# Substitutions in a minibinder against a Bet v I/major latex protein domain

The starting design was a 67-residue minibinder that laid two helices against a strand and a helix of its target, a Bet v I/Major latex protein domain-containing protein from Proteaceae. All structures and binding effects described here were computed, not measured.

Target sequence: MGLTGKFTFEMEIKSPADKYFDGWKDIGALFSKAIPDGIHKSEVHEGDGRSVGSINSYCFVLGGNTVASIKAKAETIDEENKTVTFSACGGHHEELYSKYTLNVQVLTKHGKNLVEGTIDYEKLNEEIPEPINYLDVAIKFAKGLDAHLLQA

Starting design: SRLEERIKNLEDEVEIAEMNVALFWRRWQAAGGETRAQLRRVYEAWVRLRDMLRAKLAEARAELAAQ

Modelled complex:
Amino acid sequence: MGLTGKFTFEMEIKSPADKYFDGWKDIGALFSKAIPDGIHKSEVHEGDGRSVGSINSYCFVLGGNTVASIKAKAETIDEENKTVTFSACGGHHEELYSKYTLNVQVLTKHGKNLVEGTIDYEKLNEEIPEPINYLDVAIKFAKGLDAHLLQA
Amino acid sequence: SRLEERIKNLEDEVEIAEMNVALFWRRWQAAGGETRAQLRRVYEAWVRLRDMLRAKLAEARAELAAQ
Repeated sequence: MGLTGKFTFEMEIKSPADKYFDGWKDIGALFSKAIPDGIHKSEVHEGDGRSVGSINSYCFVLGGNTVASIKAKAETIDEENKTVTFSACGGHHEELYSKYTLNVQVLTKHGKNLVEGTIDYEKLNEEIPEPINYLDVAIKFAKGLDAHLLQA
Repeated sequence: SRLEERIKNLEDEVEIAEMNVALFWRRWQAAGGETRAQLRRVYEAWVRLRDMLRAKLAEARAELAAQ
């Protein structure tokens, strides 16, 4: 086991699969709209915010009402398989994890649209807790994006 | 109210967590080898997140009742 680990999530979505995938590619513009609590915010740090290589910064709640920020880069976008990968590249996570990546795939099984996410991480040491708060934020965005798209 | 809206969001998130707990429990039971150990860890992570969300929900409900 050691310092590396993996979380996986799955959630049914009601939005059209193409629009939902586009929303994940556009997370830098949609983060605050998907989680509209006035705390979860994002901005473009480098690039256009939605292409491979773009870097966005995100503010989110880290347990105990603490607000933290991270920077994340869009590493890959696979339009055919509706898969996108992000990697953390700055901010609060550098104090806790040497690696954190999120891979998201939108897929259809048995007539239902689903989102599957995989978080791969490496802790800086064994005393660091698993990144449950980051899984929580991923779920909040995954849920909020679907709700946001359905309002339109 | 904003507190009532927060409670509704937490209820939805608990439901998502409960569905993933059930899903990864089933996948863990059906798997073998190295995959089984990894799925057990995923299941356990979901149990922890579910419990954290349930605690936040209980706290928010108590706050509303005190108003």

In the binder's first helix, Asn20 hydrogen-bonded to the backbone of target Glu10, while Glu13 and Arg27 formed salt bridges with target Lys140 and Glu10, respectively. In the second, Trp46 hydrogen-bonded to the backbone of target Thr8, Leu49 rested on the target helix, and Arg48 and Lys56 paired with target Glu130 and Asp136. Each round altered the parent sequence, meaning the best binder design up to that point.

Round 1. The substitution p.Leu53Trp enlarged a second-helix leucine that grazed target Asp136 and Lys140. The variant ranked lower and was dropped. It could not be placed reliably, perhaps because a bulky indole suited this charged patch poorly.

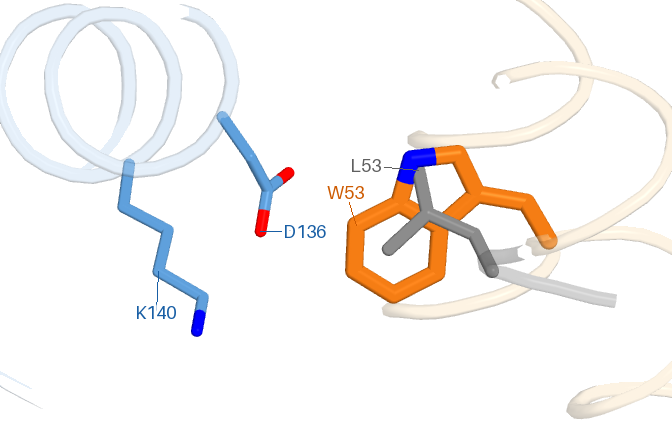
Binder p.Leu53Trp beside target Asp136 and Lys140, with the old side chain gray, the new one orange and target residues blue. These views use one predicted model apiece and draw its polar contacts as dashes; the text goes by what most predictions agree on, which may be fewer bonds.

Round 2. In the second helix, p.Val42Asn replaced a valine in faint contact with target Lys6 and Thr8. Predicted binding was stronger, and Asn42 was kept. It lay against target Phe7, where an amide probably suited the strand's exposed backbone better than a branched hydrocarbon.

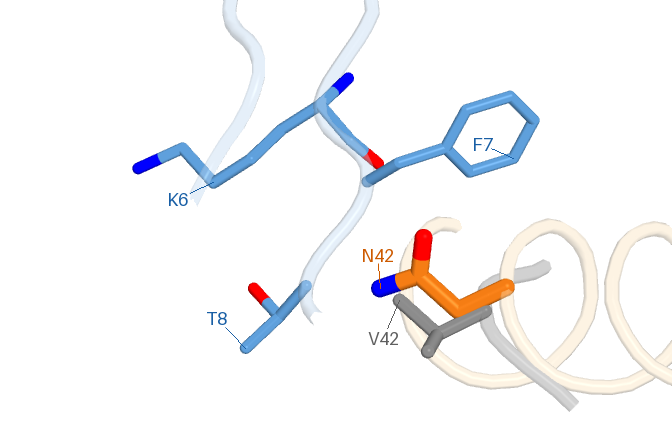
Binder p.Val42Asn with target Lys6, Phe7 and Thr8.

Round 3. Together, p.Asn20Ser and p.Ala45Phe changed the asparagine bonded to target Glu10 and the alanine facing target Phe7. The calculation strongly disfavored the pair, which was discarded. No dependable binding arrangement emerged; a lost hydrogen bond or crowding by the new ring could have been responsible.

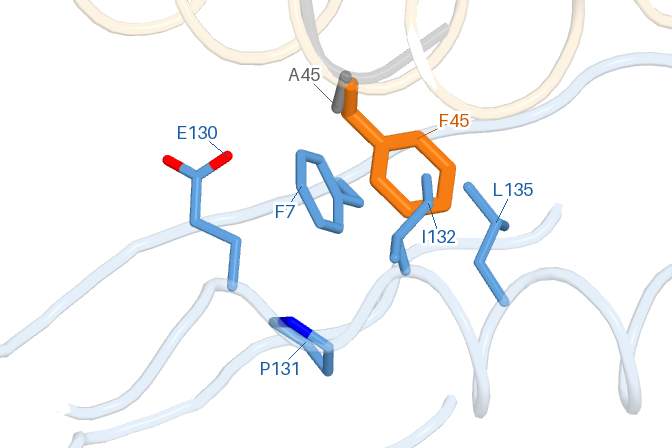
Binder p.Ala45Phe overlaid on the parent's pose, with target Phe7, Glu130, Pro131, Ile132 and Leu135.

Round 4. With p.Asn42Trp, an indole replaced the amide beside target Phe7. The variant was predicted to bind far more weakly, so Asn42 stayed. Its placement was uncertain, and the ring was probably too large to sit so near the strand.

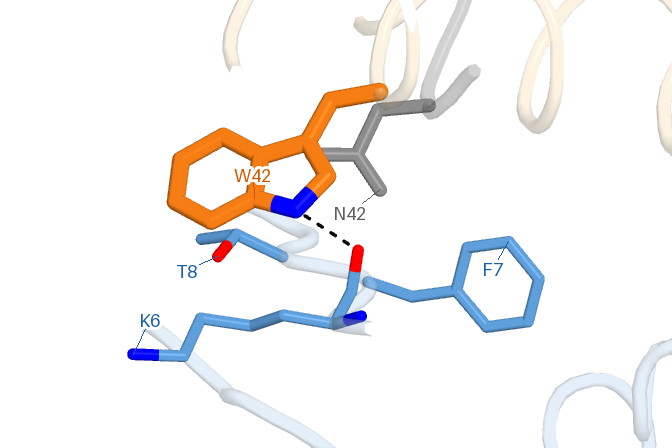
Binder p.Asn42Trp with target Lys6, Phe7 and Thr8.

Round 5. This round combined p.Leu49Phe and p.Met52Leu. The leucine had contacted target Ile132, Leu135 and Asp136, and the methionine had met Asp136. Predicted binding was weaker, and neither was retained. The complex was modelled without confidence; either the ring or the new branching may have fitted the target helix badly.

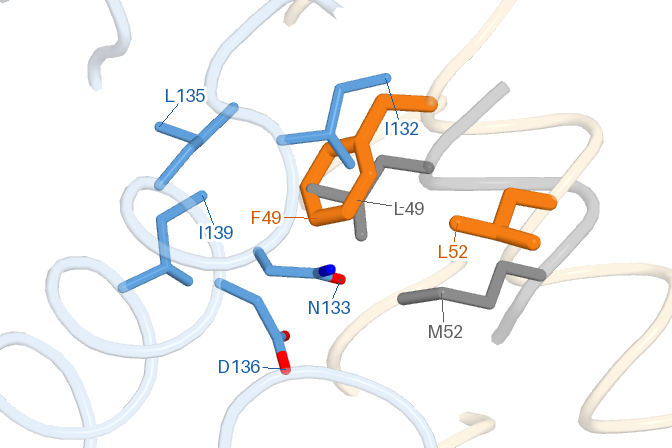
Binder p.Leu49Phe and p.Met52Leu with target Ile132, Asn133, Leu135, Asp136 and Ile139.

Round 6. The substitutions p.Asn20Val and p.Leu49Val removed the amide bonded to target Glu10 and shortened the leucine against target Ile132, Leu135 and Asp136. The design ranked far lower and was set aside. It had no reliable placement. Valine's side chain cannot hydrogen-bond, but this round alone could not separate that loss from reduced packing.

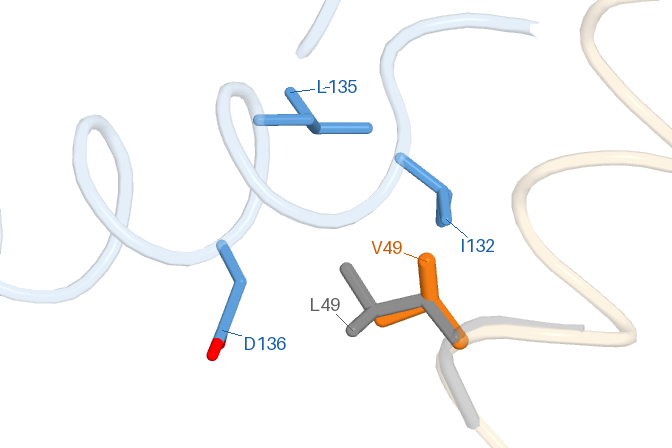
Binder p.Leu49Val overlaid on the parent's pose, with target Ile132, Leu135 and Asp136.

Round 7. In the first helix, p.Leu23Tyr replaced a leucine resting on target Glu10; in the second, p.Arg41Asp reversed a charge that had no consistent partner. The result was expected to be a much weaker binder, and the parent sequence stood. Without a trustworthy complex, the effects of bulk and charge could not be distinguished.

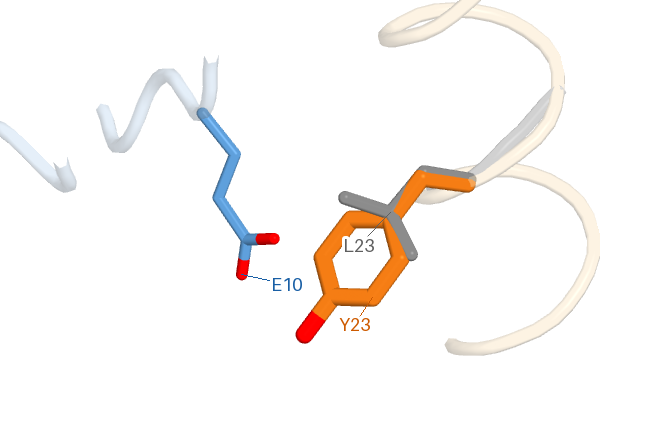
Binder p.Leu23Tyr overlaid on the parent's pose, with target Glu10.

Round 8. The glutamine replaced in p.Gln38Val lay along target Lys6 and hydrogen-bonded to its backbone. Predicted binding was far weaker, so valine was rejected. The variant's position was unresolved, possibly because this end of the second helix needed a longer, polar side chain.

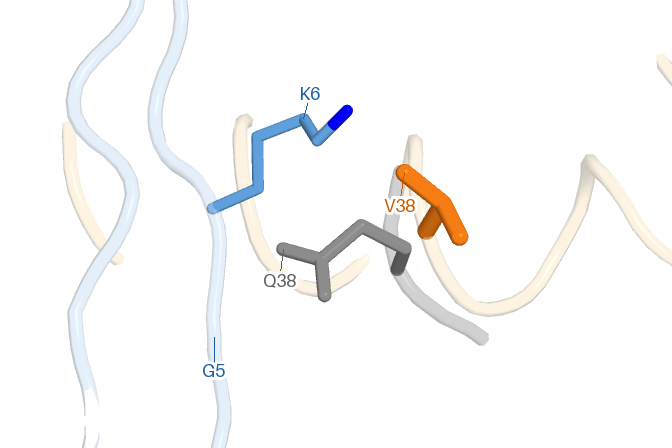
Binder p.Gln38Val with target Gly5 and Lys6.

Round 9. On its own, p.Leu23Phe changed the leucine against target Glu10. It ranked far lower and was not kept. As with tyrosine, no credible complex was found, suggesting that an aromatic ring fitted poorly here and might have sufficed to explain round 7.

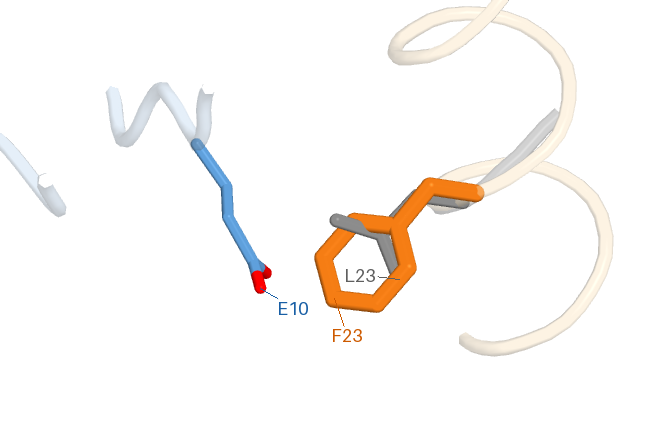
Binder p.Leu23Phe with target Glu10.

Round 10. The substitution p.Arg48Gln removed the arginine that formed a salt bridge with target Glu130. The variant was predicted to bind more tightly and became the parent sequence. The glutamine only brushed target Ile132, so the contacts did not explain the gain.

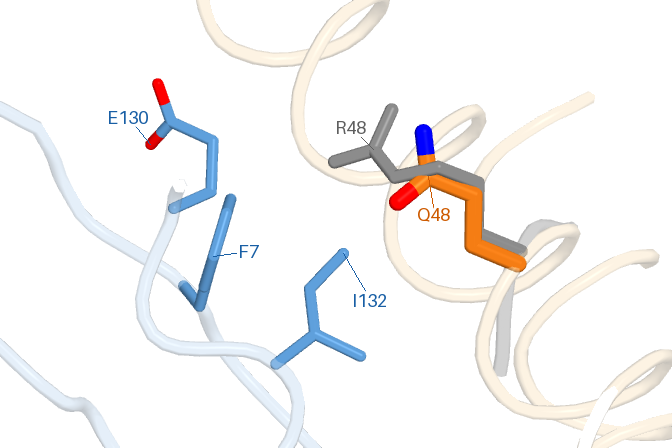
Binder p.Arg48Gln with target Phe7, Glu130 and Ile132.

Round 11. With p.Asn42Ser, the side chain against target Phe7 became shorter. The calculation disfavored it, and Asn42 remained. Serine hydrogen-bonded to the backbone of target Lys6, but binder Gln38 lost its contact with that lysine. Asparagine seemed to offer the better combination of reach and polarity.

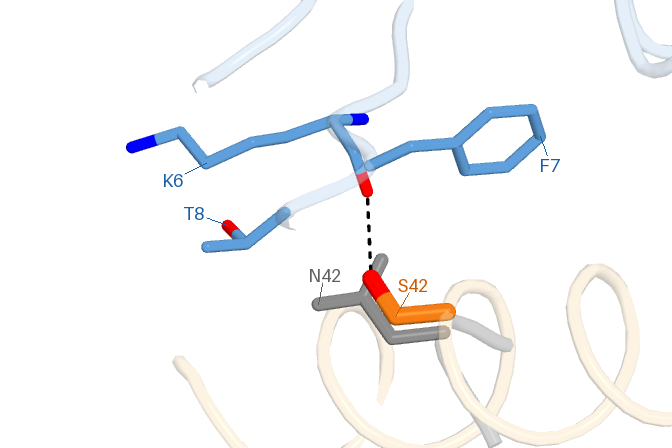
Binder p.Asn42Ser with target Lys6, Phe7 and Thr8.

Round 12. Here p.Gln38Glu added a negative charge against target Lys6, and p.Lys56Gln neutralized a lysine that by now sat near target Lys140. Predicted binding was far stronger, and both were carried forward. The glutamate still lay along Lys6, while binder Gln56 had no persistent contact. New attraction, relieved repulsion or both could have contributed.

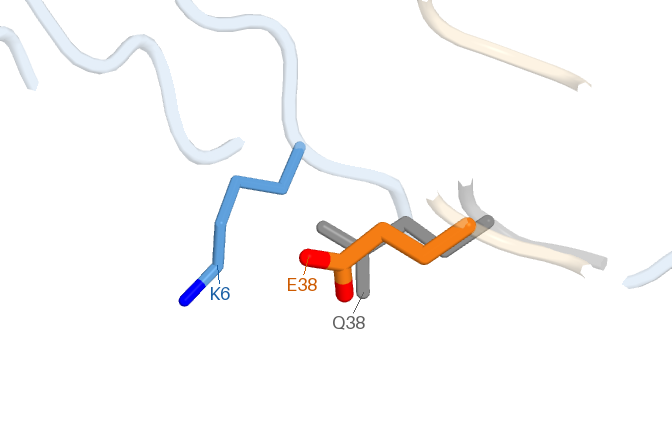
Binder p.Gln38Glu with target Lys6.

Round 13. Made alone, p.Leu49Val trimmed the leucine touching target Ile132, Leu135 and Asp136. The ranking was essentially unchanged, and Leu49 stayed. Valine kept only Leu135, but binder Ala45 gained target Ile132 and binder Met52 gained target Gly63 and Asp136, perhaps in compensation. This pointed to p.Asn20Val as the likelier problem in round 6, although the parent sequence had since changed.

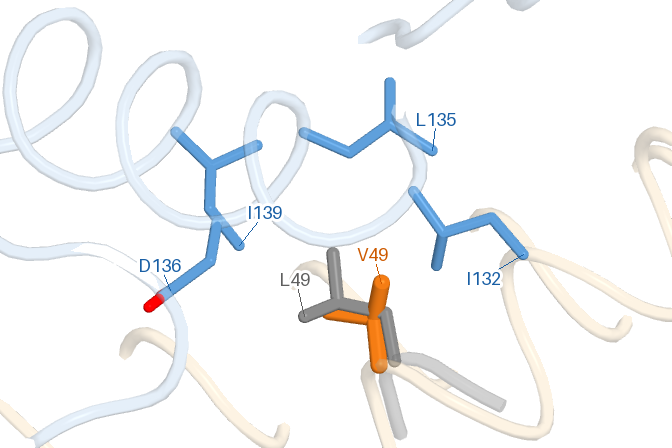
Binder p.Leu49Val with target Ile132, Leu135, Asp136 and Ile139.

Round 14. The tryptophan replaced in p.Trp46His hydrogen-bonded to the backbone of target Thr8 and contacted target Phe9, Leu135 and Ile139. The variant ranked higher and became the parent sequence. Histidine preserved all but the Ile139 contact, and binder Asn20 now met target Phe9. The smaller ring may have let the binder settle more comfortably against the strand.

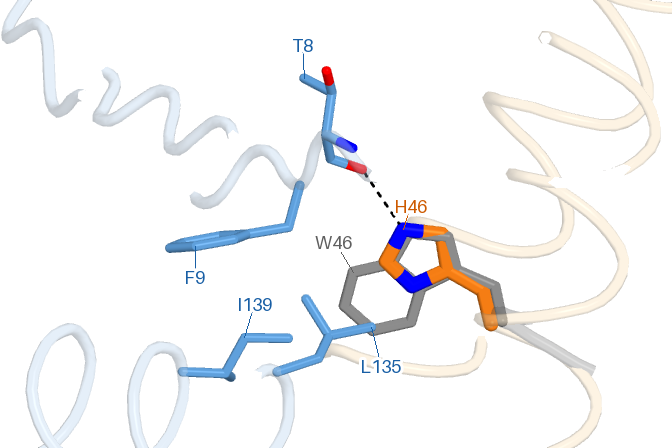
Binder p.Trp46His with target Thr8, Phe9, Leu135 and Ile139.

Round 15. The substitution p.Arg41Met removed the charge from a side chain that skimmed target Met1 and Phe7. Predicted binding was about the same, and Arg41 was retained. Methionine made only marginal contact with target Gly5, Phe7 and Tyr121, consistent with a peripheral position.

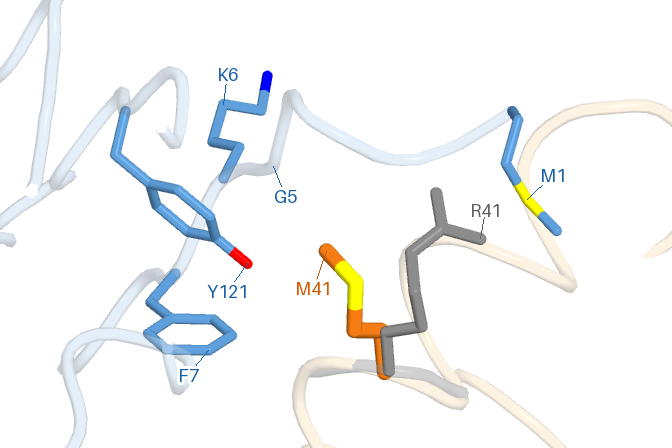
Binder p.Arg41Met with target Met1, Gly5, Lys6, Phe7 and Tyr121.

Round 16. With p.His46Asn, an amide replaced the ring that bonded to target Thr8 and lay against target Phe9 and Leu135. The variant was expected to be a much weaker binder, so His46 stayed. Asparagine scarcely reached Thr8 and Leu135, and was apparently too small to supply both the hydrogen bond and the packing.

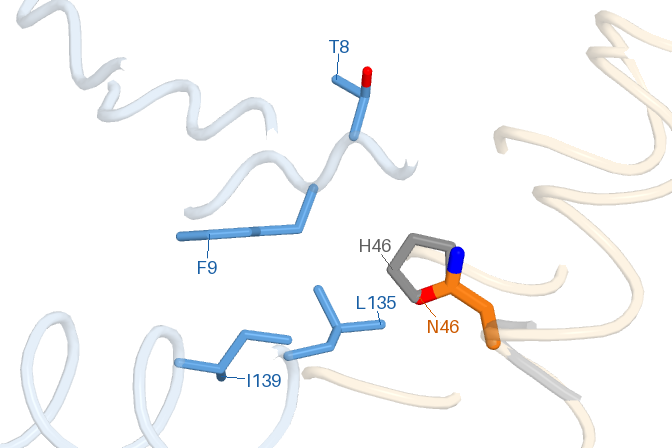
Binder p.His46Asn with target Thr8, Phe9, Leu135 and Ile139.

Round 17. The reversion p.Glu38Gln neutralized a glutamate that lay along target Lys6 and now also formed a salt bridge with it. The variant ranked about level with the parent sequence, which kept Glu38. Glutamine maintained the packing, and binder Arg41 gained a hydrogen bond to the backbone of target Thr4. The charge thus seemed dispensable, suggesting that p.Lys56Gln mattered more in round 12, though it was never tested alone.

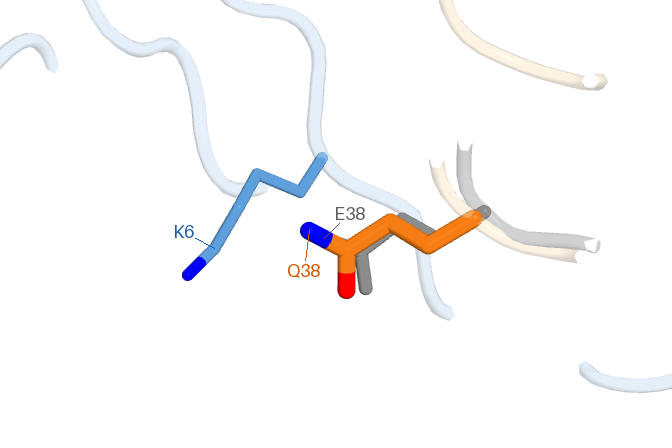
Binder p.Glu38Gln with target Lys6.

Round 18. In the first helix, p.Ile16Phe replaced an isoleucine nestled against target Met11 and Lys143. The variant was predicted to bind more weakly and was dropped. Phenylalanine touched the same residues, but binder Asn9 lost its hydrogen bond to Lys143, possibly because the ring displaced that lysine.

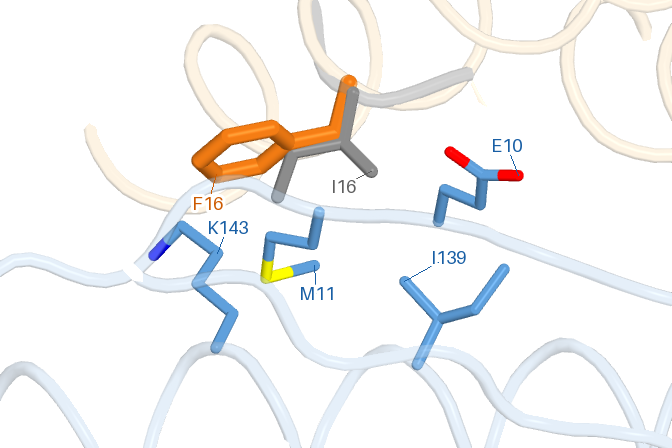
Binder p.Ile16Phe with target Glu10, Met11, Ile139 and Lys143.

The best design overall came from round 14 and ranked far higher than the start, with a confidently predicted interface. It carried p.Gln38Glu, p.Val42Asn, p.Trp46His, p.Arg48Gln and p.Lys56Gln, all in the second helix.

Final design: SRLEERIKNLEDEVEIAEMNVALFWRRWQAAGGETRAELRRNYEAHVQLRDMLRAQLAEARAELAAQ

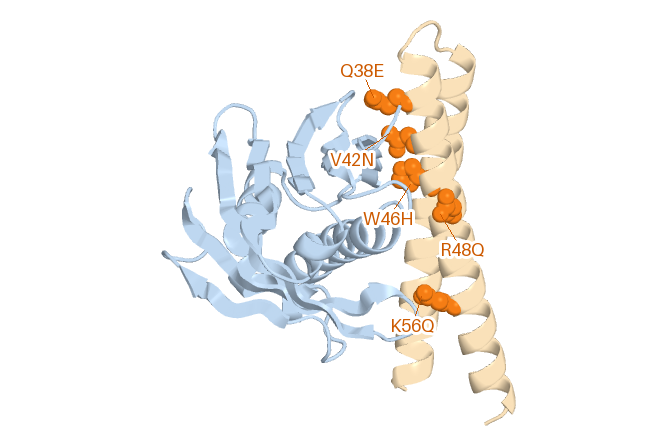
The whole final complex, with the target pale blue, the binder pale orange and side chains that differ from the start as orange spheres.

The predictions favored a binder that offered hydrogen bonds to the backbone of the target strand: Asn42 and His46 to target Thr8, and Asn20 to target Glu10. Binder position 46 did best with a compact polar ring that also reached target Phe9 and Leu135, and position 38 with glutamate or glutamine along target Lys6. Aliphatic side chains suited the surrounding binder positions, namely isoleucine at 16, leucine at 23 and leucine or valine at 49. Neutral glutamine was preferred to a positive charge at 48 and probably at 56. Binder Asn9, Asp12, Glu13, Phe24 and Arg27 also lined the interface but were never varied.

The calculations disfavored aromatic replacements at binder positions 16, 23, 42 and 53 and, on the weaker evidence of paired substitutions, aromatics at 45 and 49 and the loss of Asn20. They also disfavored shortening the polar side chains along the strand to valine at 38, serine at 42 or asparagine at 46.